MYLIP-A is an E3 ubiquitin-protein ligase from zebrafish. The site in question pairs a beta strand with neighboring helices, and the binder is a 123-residue nanobody that reaches it mainly through its CDR3 loop. Every structure and binding outcome here comes from a prediction model, not from measurement.

Target sequence: MLCHVTRPDAVVMEIEVDAKANGEDCLNKVCRKLGIIEVDYFGLQFSGSKGENLWLNLRNRISQQMDNLTPCRLRLRVKFFVEPHLILQEQTRHLFFMHVKEDLHRGHLRMCSEQAQELSALLAQAEFGDYNQNTAKYWYTELCGSEPNQTTINSIIAKHKALEGLSQASVEYQALQLVSSLEHYGVEWHWARDAEAQRLAIGVGPEGIAICRDDFSLVNRISYPIIQIATQSGKSVYLTVTKESSDSVVLLFKLISNRAASGLYRAITETHAFYRCDT

Starting nanobody: EVQLVESGGGVVQPGGSLRLSCAASGFYVSDNYLYWYRQAAGIERELIASITSGGSTNYVDSVKGRFTISRDNSENTMYLQMNSLRAEDTGLYYCTAEIRTYTYDEGSEYDYWGQGTLVTVSS

Structure prediction before any mutation:
Amino acid sequence: MLCHVTRPDAVVMEIEVDAKANGEDCLNKVCRKLGIIEVDYFGLQFSGSKGENLWLNLRNRISQQMDNLTPCRLRLRVKFFVEPHLILQEQTRHLFFMHVKEDLHRGHLRMCSEQAQELSALLAQAEFGDYNQNTAKYWYTELCGSEPNQTTINSIIAKHKALEGLSQASVEYQALQLVSSLEHYGVEWHWARDAEAQRLAIGVGPEGIAICRDDFSLVNRISYPIIQIATQSGKSVYLTVTKESSDSVVLLFKLISNRAASGLYRAITETHAFYRCDT
Amino acid sequence: EVQLVESGGGVVQPGGSLRLSCAASGFYVSDNYLYWYRQAAGIERELIASITSGGSTNYVDSVKGRFTISRDNSENTMYLQMNSLRAEDTGLYYCTAEIRTYTYDEGSEYDYWGQGTLVTVSS
């Protein structure tokens, strides 16, 4: 069975696995080819038939999870983010950096203008080296996704010049330190609806679950210690949580598909398990 | 409480037919992905048929064209129609649904299975 595994930098890897291979078999081959020992931070994603962004279950056969196997199309992504100083391999930090770079390009990172300009300078130093006035204008346009105003360009230039002489590895680490300081670092977002069919953004992260409206305004924050039970059934995820009064309440999240609901359920349970072991 | 109860197993001659039933309670068969597994003696359970909440079906090659998975939403019951039975179809048949529960106190997960119904194909 042939897998096309897309790295965060859009480079496609061809990985051949047994027809009965589970997701872990493919991930281990990808990580081996990249020289990564710290496999536990990573996962493989694929697209569902309704446009869902789904994690491949590593314990299950690939052939039972995907609609198209000729070729099997997967994306290598960071699944569990940690503080940059906890990462042992420079190659692992580089993959984290490539993930962050893609998220910035796609507009998925929320930060103030100063932080965005600082990150853009770090990305430019990592990709192209020391500031060069002959090429920098094109870099900043590409990094920002649209042509920034001259004040923004001048700020990025000043920050980029201050990075002169720093190695790629050094500025990648600084970029990760910056991104790790953001409020939603390591948070995975899921679209859902409440019992009233109102659209919610559910953020699953190291410290718990953020329930937001579709504009990302916070409705509620749930820490893992107050969660008693999580259940996935059909397109629904149920959380039984302890209120301050010691009573229990059941929260309902309805997702677009059974696979999306399974995805949210797995995000909540696996993130809790991962960070419980690391704390 | 989620429960699944299989029935309709028995002894049948090769070439015969059986219909297995899976009565569900505590959830709606219409909202869930549903599965039939079988287990021959000394072998791991194998998935043989599935039906999605939207009604799409899938079968393992060894049963394709002979077995049909279906459901009756009004009776909250799933079925497996087994035709042209062979000796290799002998085993314990289980139904399950794609329902998972995680308990945060213990950090453990469980899923929901019936007790199984025995099918014996022998002359």

Residues are numbered sequentially along each chain, without an antibody scheme. At the start, the binder's R100, Y102 and Y104 form backbone hydrogen bonds with the target strand at Q232, A230 and Q228. Each trial mutates the template, meaning the best design so far.

## Trial 1: R100Q and Y104F

The binder's R100 rests on target Y265, close to the likewise positive R266. Its Y104 lies against target I227, Q228, I229 and H272. With both mutated, the modelled interaction gets slightly weaker, and the template stays.

Q100 adds a hydrogen bond to target Q232, while F104 also reaches Y224, A230 and I268. These added contacts do not explain the small setback.

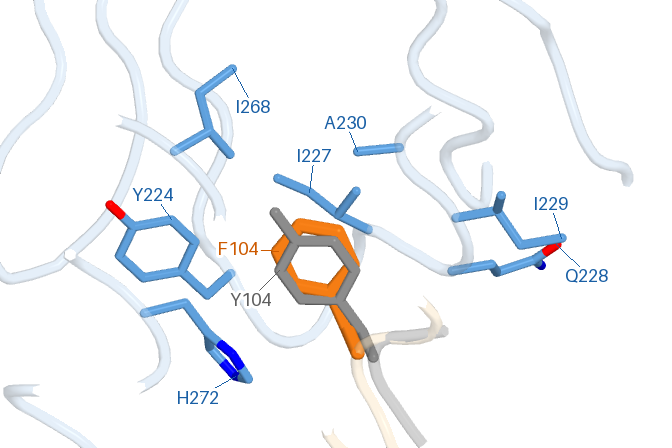
Y104F with the old side chain in gray, the new one in orange, and target Y224, I227, Q228, I229, A230, I268 and H272 in blue. Throughout, dashed lines are the polar contacts of just the one model drawn; the text counts only contacts that most of the models share.

## Trial 2: N32T, R100Q and E109V

In CDR1, N32 hydrogen-bonds to target S233 and the G234 backbone. The binder's R100 and E109 both lean on target Y265, and E109 also hydrogen-bonds to it and forms a salt bridge with R266. This combination is computed to be strongly unfavorable and is dropped.

The nanobody can no longer be placed reliably. Losing the polar groups of N32 and E109 is a plausible cause, though no mutation is isolated.

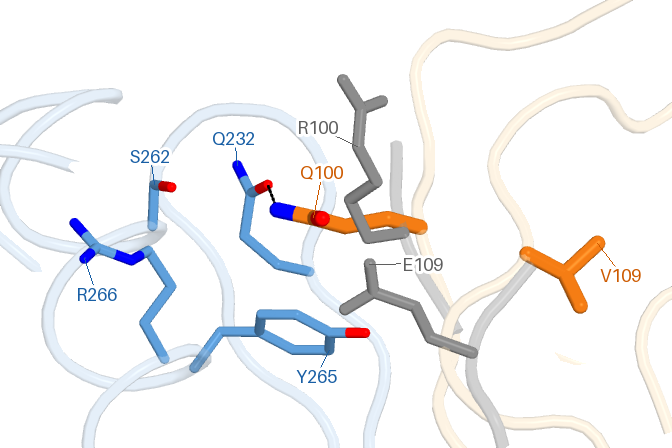
R100Q and E109V beside target Q232, S262, Y265 and R266.

## Trial 3: E98L and R100T

E98 in CDR3 only grazes target Q232, S233 and G234, while its neighbor R100 pairs with Q232 and contacts Y265. The modelled interaction gets much weaker, so neither mutation is kept.

There is no dependable bound structure to inspect. Either change might disturb the shape of CDR3.

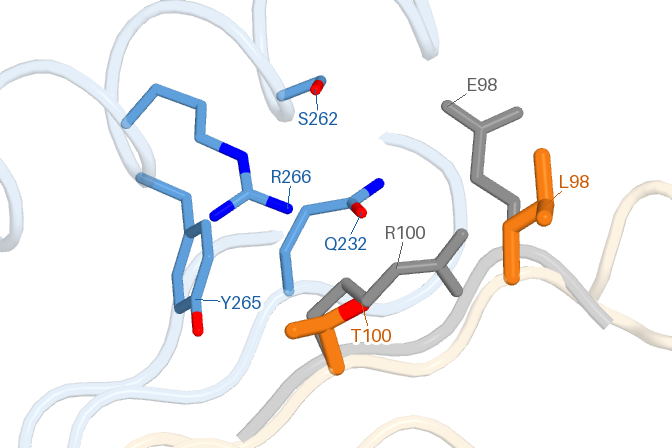
R100T and E98L with target Q232, S262, Y265 and R266.

## Trial 4: Y28T, Y104F and D105P

Neither Y28 in CDR1 nor D105 in CDR3 has a lasting target contact, whereas Y104 sits between the target strand and H272. The set is computed to be favorable and becomes the template.

F104 keeps the tyrosine's contacts, and T28 stays off the interface. The backbones of binder P105 and E106 now hydrogen-bond to target R276, and binder Y102 bonds to the T269 backbone, although E109 loses its salt bridge. Proline may steady the loop, but the credit belongs to the whole set.

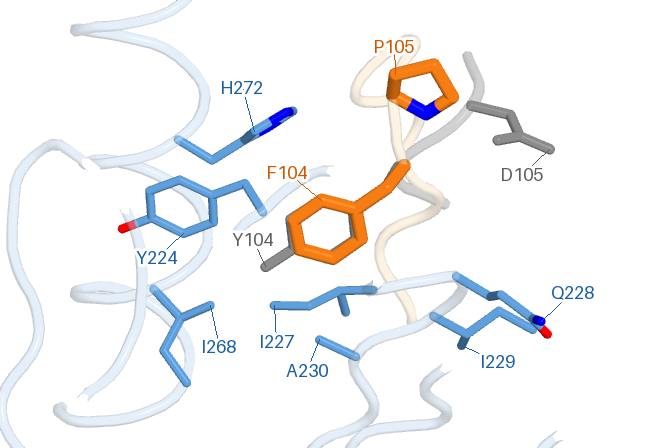
Y104F and D105P with target Y224, I227 through A230, I268 and H272.

## Trial 5: T28H, T103E and P105D

The binder's T28 has no regular partner, T103 brushes target Q228, and P105 bonds through its backbone to R276. The modelled interaction is essentially unchanged, as is the template.

E103 settles against target I229 and binder F104 reaches Y224, but D105 only skims R276 and Y102 loses its bond to T269. The gains and losses may cancel.

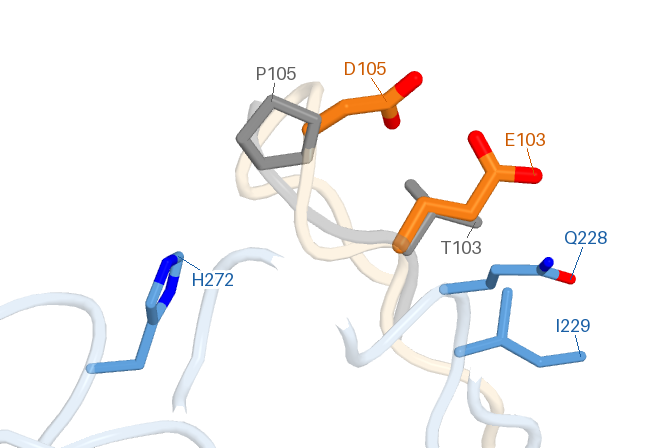
T103E and P105D near target Q228, I229 and H272.

## Trial 6: T52W, T101I and P105D

T52 in CDR2 makes no consistent contact. In CDR3, T101 hydrogen-bonds to target T231, and P105 to R276. These mutations are computed to be highly unfavorable and are discarded.

W52 finds no partner, and D105 keeps the backbone bond. I101, lacking a hydroxyl, loses the bond to T231 and meets the target only lightly. That is the likeliest cause, although the bulky tryptophan could also matter.

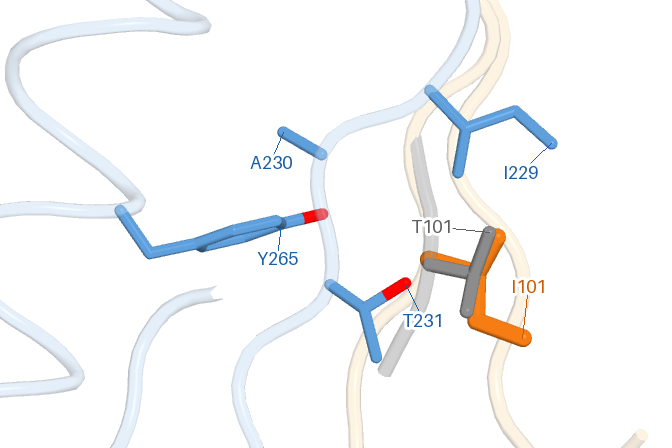
T101I among target I229, A230, T231 and Y265.

## Trial 7: T28E, T103R and P105D

In the template, T28 remains away from the target, T103 lightly meets target Q228, and P105 bonds to R276. Here the modelled interaction gets weaker, and the template holds.

R103 lies against target I229 and D105 retains the R276 bond. However, binder Y33 loses its packing on N258, and Y102 and E106 lose their bonds to T269 and R276. Added positive charge may be unwelcome near R276, though E28 cannot be ruled out.

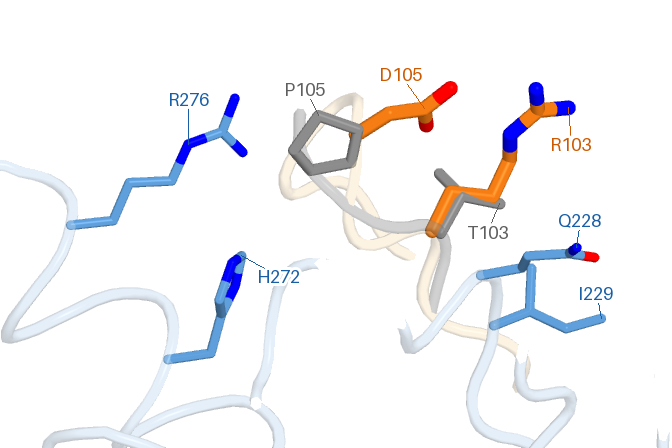
T103R and P105D with target Q228, I229, H272 and R276.

## Trial 8: S53E, R100L and P105D

S53 in CDR2 hydrogen-bonds to target N258. The binder's R100 lies on Y265 near R266, and its P105 bonds to R276. The result is computed to be slightly favorable, and all three mutations enter the template.

L100 keeps the contacts with target Q232 and Y265, while E53 and D105 only graze their partners. Binder T101 gains contact with I229, and F104 with Y224 and I268, though Y102 loses its T269 bond. Leucine may help by covering the Y265 ring without repelling R266.

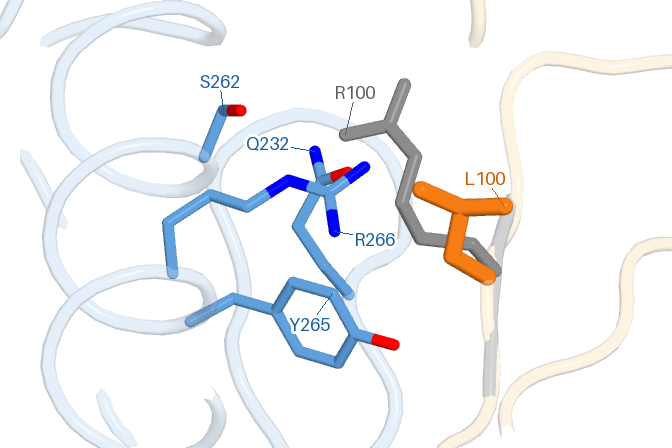
R100L beside target Q232, S262, Y265 and R266.

## Trial 9: E53S, L100R and E106K

The binder's E53 and E106 make glancing contact with target N258 and R276 respectively, and L100 covers Y265. The modelled interaction holds about level, so the template is retained.

S53 regains its N258 bond, and the K106 backbone bonds to R276. R100 adds a hydrogen bond to target Q232 but again brings positive charge near R266. The new bonds may offset that repulsion.

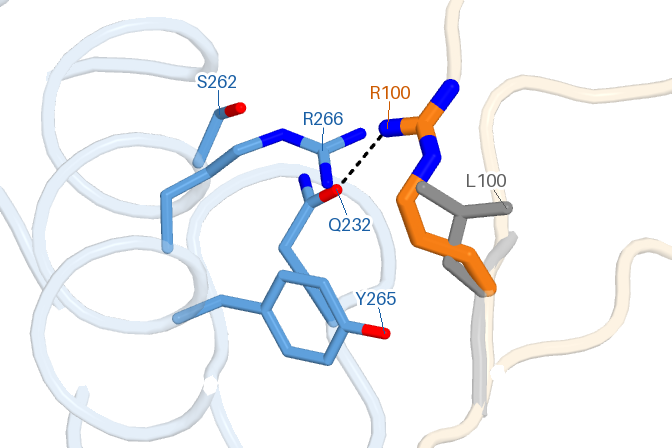
L100R with target Q232, S262, Y265 and R266.

## Trial 10: V29F, E53S and L100E

V29 in CDR1 has no stable target contact, binder E53 skims N258, and L100 rests on Y265. A far weaker modelled interaction follows, and the set is dropped.

E100 preserves leucine's contacts but forms no salt bridge with target R266, and neither F29 nor S53 engages the target. Binder N32 loses its G234 bond, while I99 and T101 lose their packing on S233 and I229. Perhaps the larger F29 shifts the loops, or glutamate suits the Y265 ring poorly.

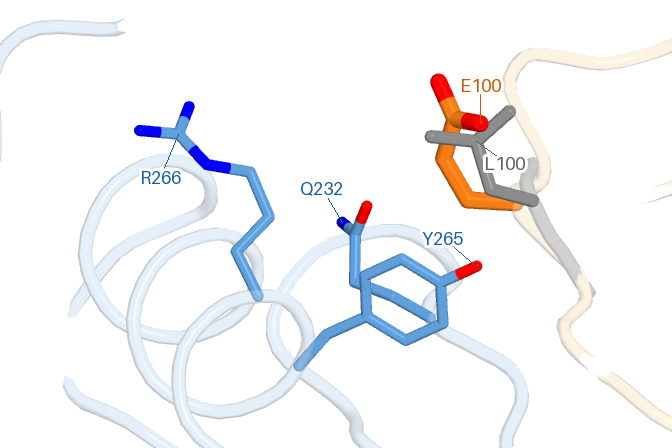
L100E near target Q232, Y265 and R266.

## Trial 11: Y33S

Y33 in CDR1 now only brushes target N258. Replacing it is computed to be slightly favorable, and S33 joins the template.

Serine makes no persistent contact, but the backbone of binder D105 gains a bond to target R276. Removing a bulky, little-used ring may let the nanobody seat a little better.

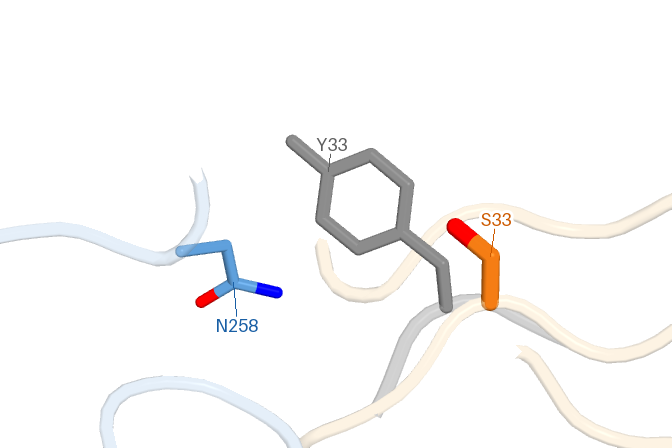
Y33S next to target N258.

## Trial 12: I99L, L100R and F104L

The binder's I99 touches target S233 and L100 covers Y265, while F104 nestles among Y224, I227 through A230, I268 and H272. The modelled interaction gets much weaker, and nothing carries forward.

L99 and R100 maintain the earlier contacts, with arginine again near target R266. L104 keeps its backbone pairing but no longer packs against Q228, A230 or I268. Binder T101 and T103 also slip off I229, and N32 loses its S233 bond. Despite some new contacts elsewhere, leucine probably underfills the pocket, though its effect is not isolated.

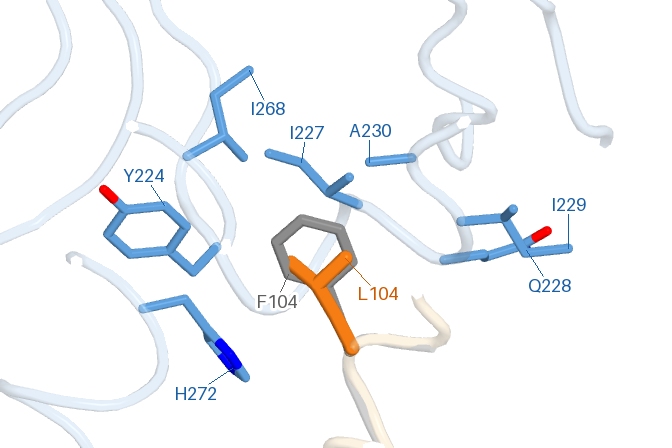
F104L among target Y224, I227 through A230, I268 and H272.

## Trial 13: S33Y, I99W and L100R

The binder's S33 has no steady partner, while I99 and L100 lie against target S233 and Y265. Computed to be strongly unfavorable, this trio leaves the template in place.

Y33 contacts target N258, W99 spans T231 and S233, and R100 adds its Q232 bond while sitting near R266. The contacts do not explain so large a drop. Earlier templates carry both Y33 and R100, which casts suspicion on the bulk of tryptophan.

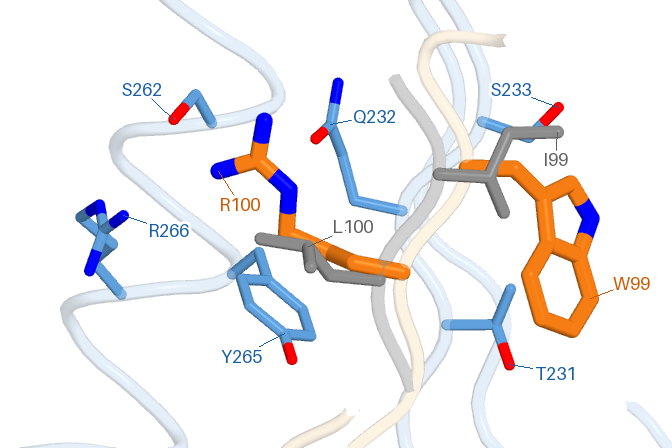
L100R and I99W with target T231, Q232, S233, S262, Y265 and R266.

## Trial 14: L100S and T103I

The binder's L100 sits on target Y265, and T103 on I229. With both replaced, the modelled interaction gets weaker, and the pair is set aside.

Both new residues keep those contacts, but binder T101 loses its packing on I229 and E109 loses its salt bridge to R266. Serine may be too small to support its neighbors, or isoleucine may nudge the loop.

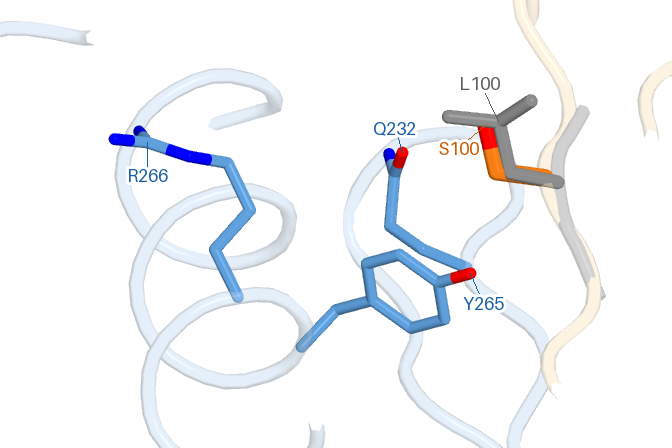
L100S beside target Q232, Y265 and R266.

## The resulting design

The best design is the template from trial 11, carrying Y28T, Y33S, S53E, R100L and Y104F. Its modelled interaction is much stronger than that of the starting nanobody, and its interface is predicted with confidence.

Final nanobody: EVQLVESGGGVVQPGGSLRLSCAASGFTVSDNSLYWYRQAAGIERELIASITEGGSTNYVDSVKGRFTISRDNSENTMYLQMNSLRAEDTGLYYCTAEILTYTFDEGSEYDYWGQGTLVTVSS

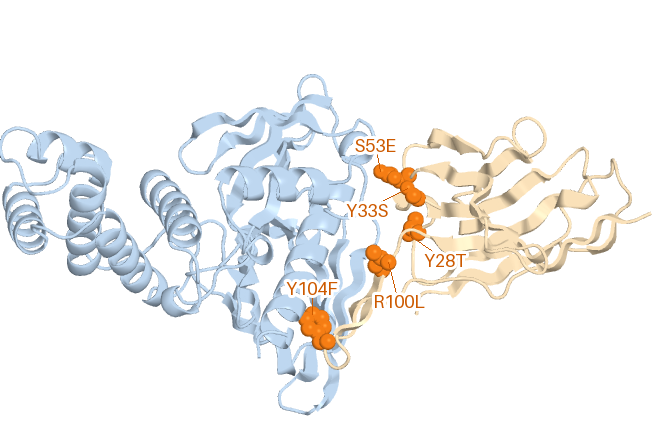
The whole final complex, with the target in pale blue, the binder in pale orange and side chains that differ from the start as orange spheres.

## What this target wants

The predictions favor a CDR3 that pairs its backbone with the target strand through binder positions 100, 102 and 104. The favored side chains are leucine at 100 against target Y265, tyrosine at 102 along the helix, and phenylalanine at 104 in the largely hydrophobic pocket. Arginine at 100 is tolerated in some settings.

Around this core, the best designs keep polar partners: binder T101 for target T231, N32 for S233 and G234, and E109 for Y265 and R266. Positions 105 and 106 reach target R276 through the backbone and appear less particular about side chains. At 33, serine is slightly preferred to tyrosine.

The predictions argue against removing those polar groups, shrinking F104, adding bulk at 29 or 99, or placing glutamate or a small polar residue at 100. Each of these cautions is an inference from mutations tried in combination.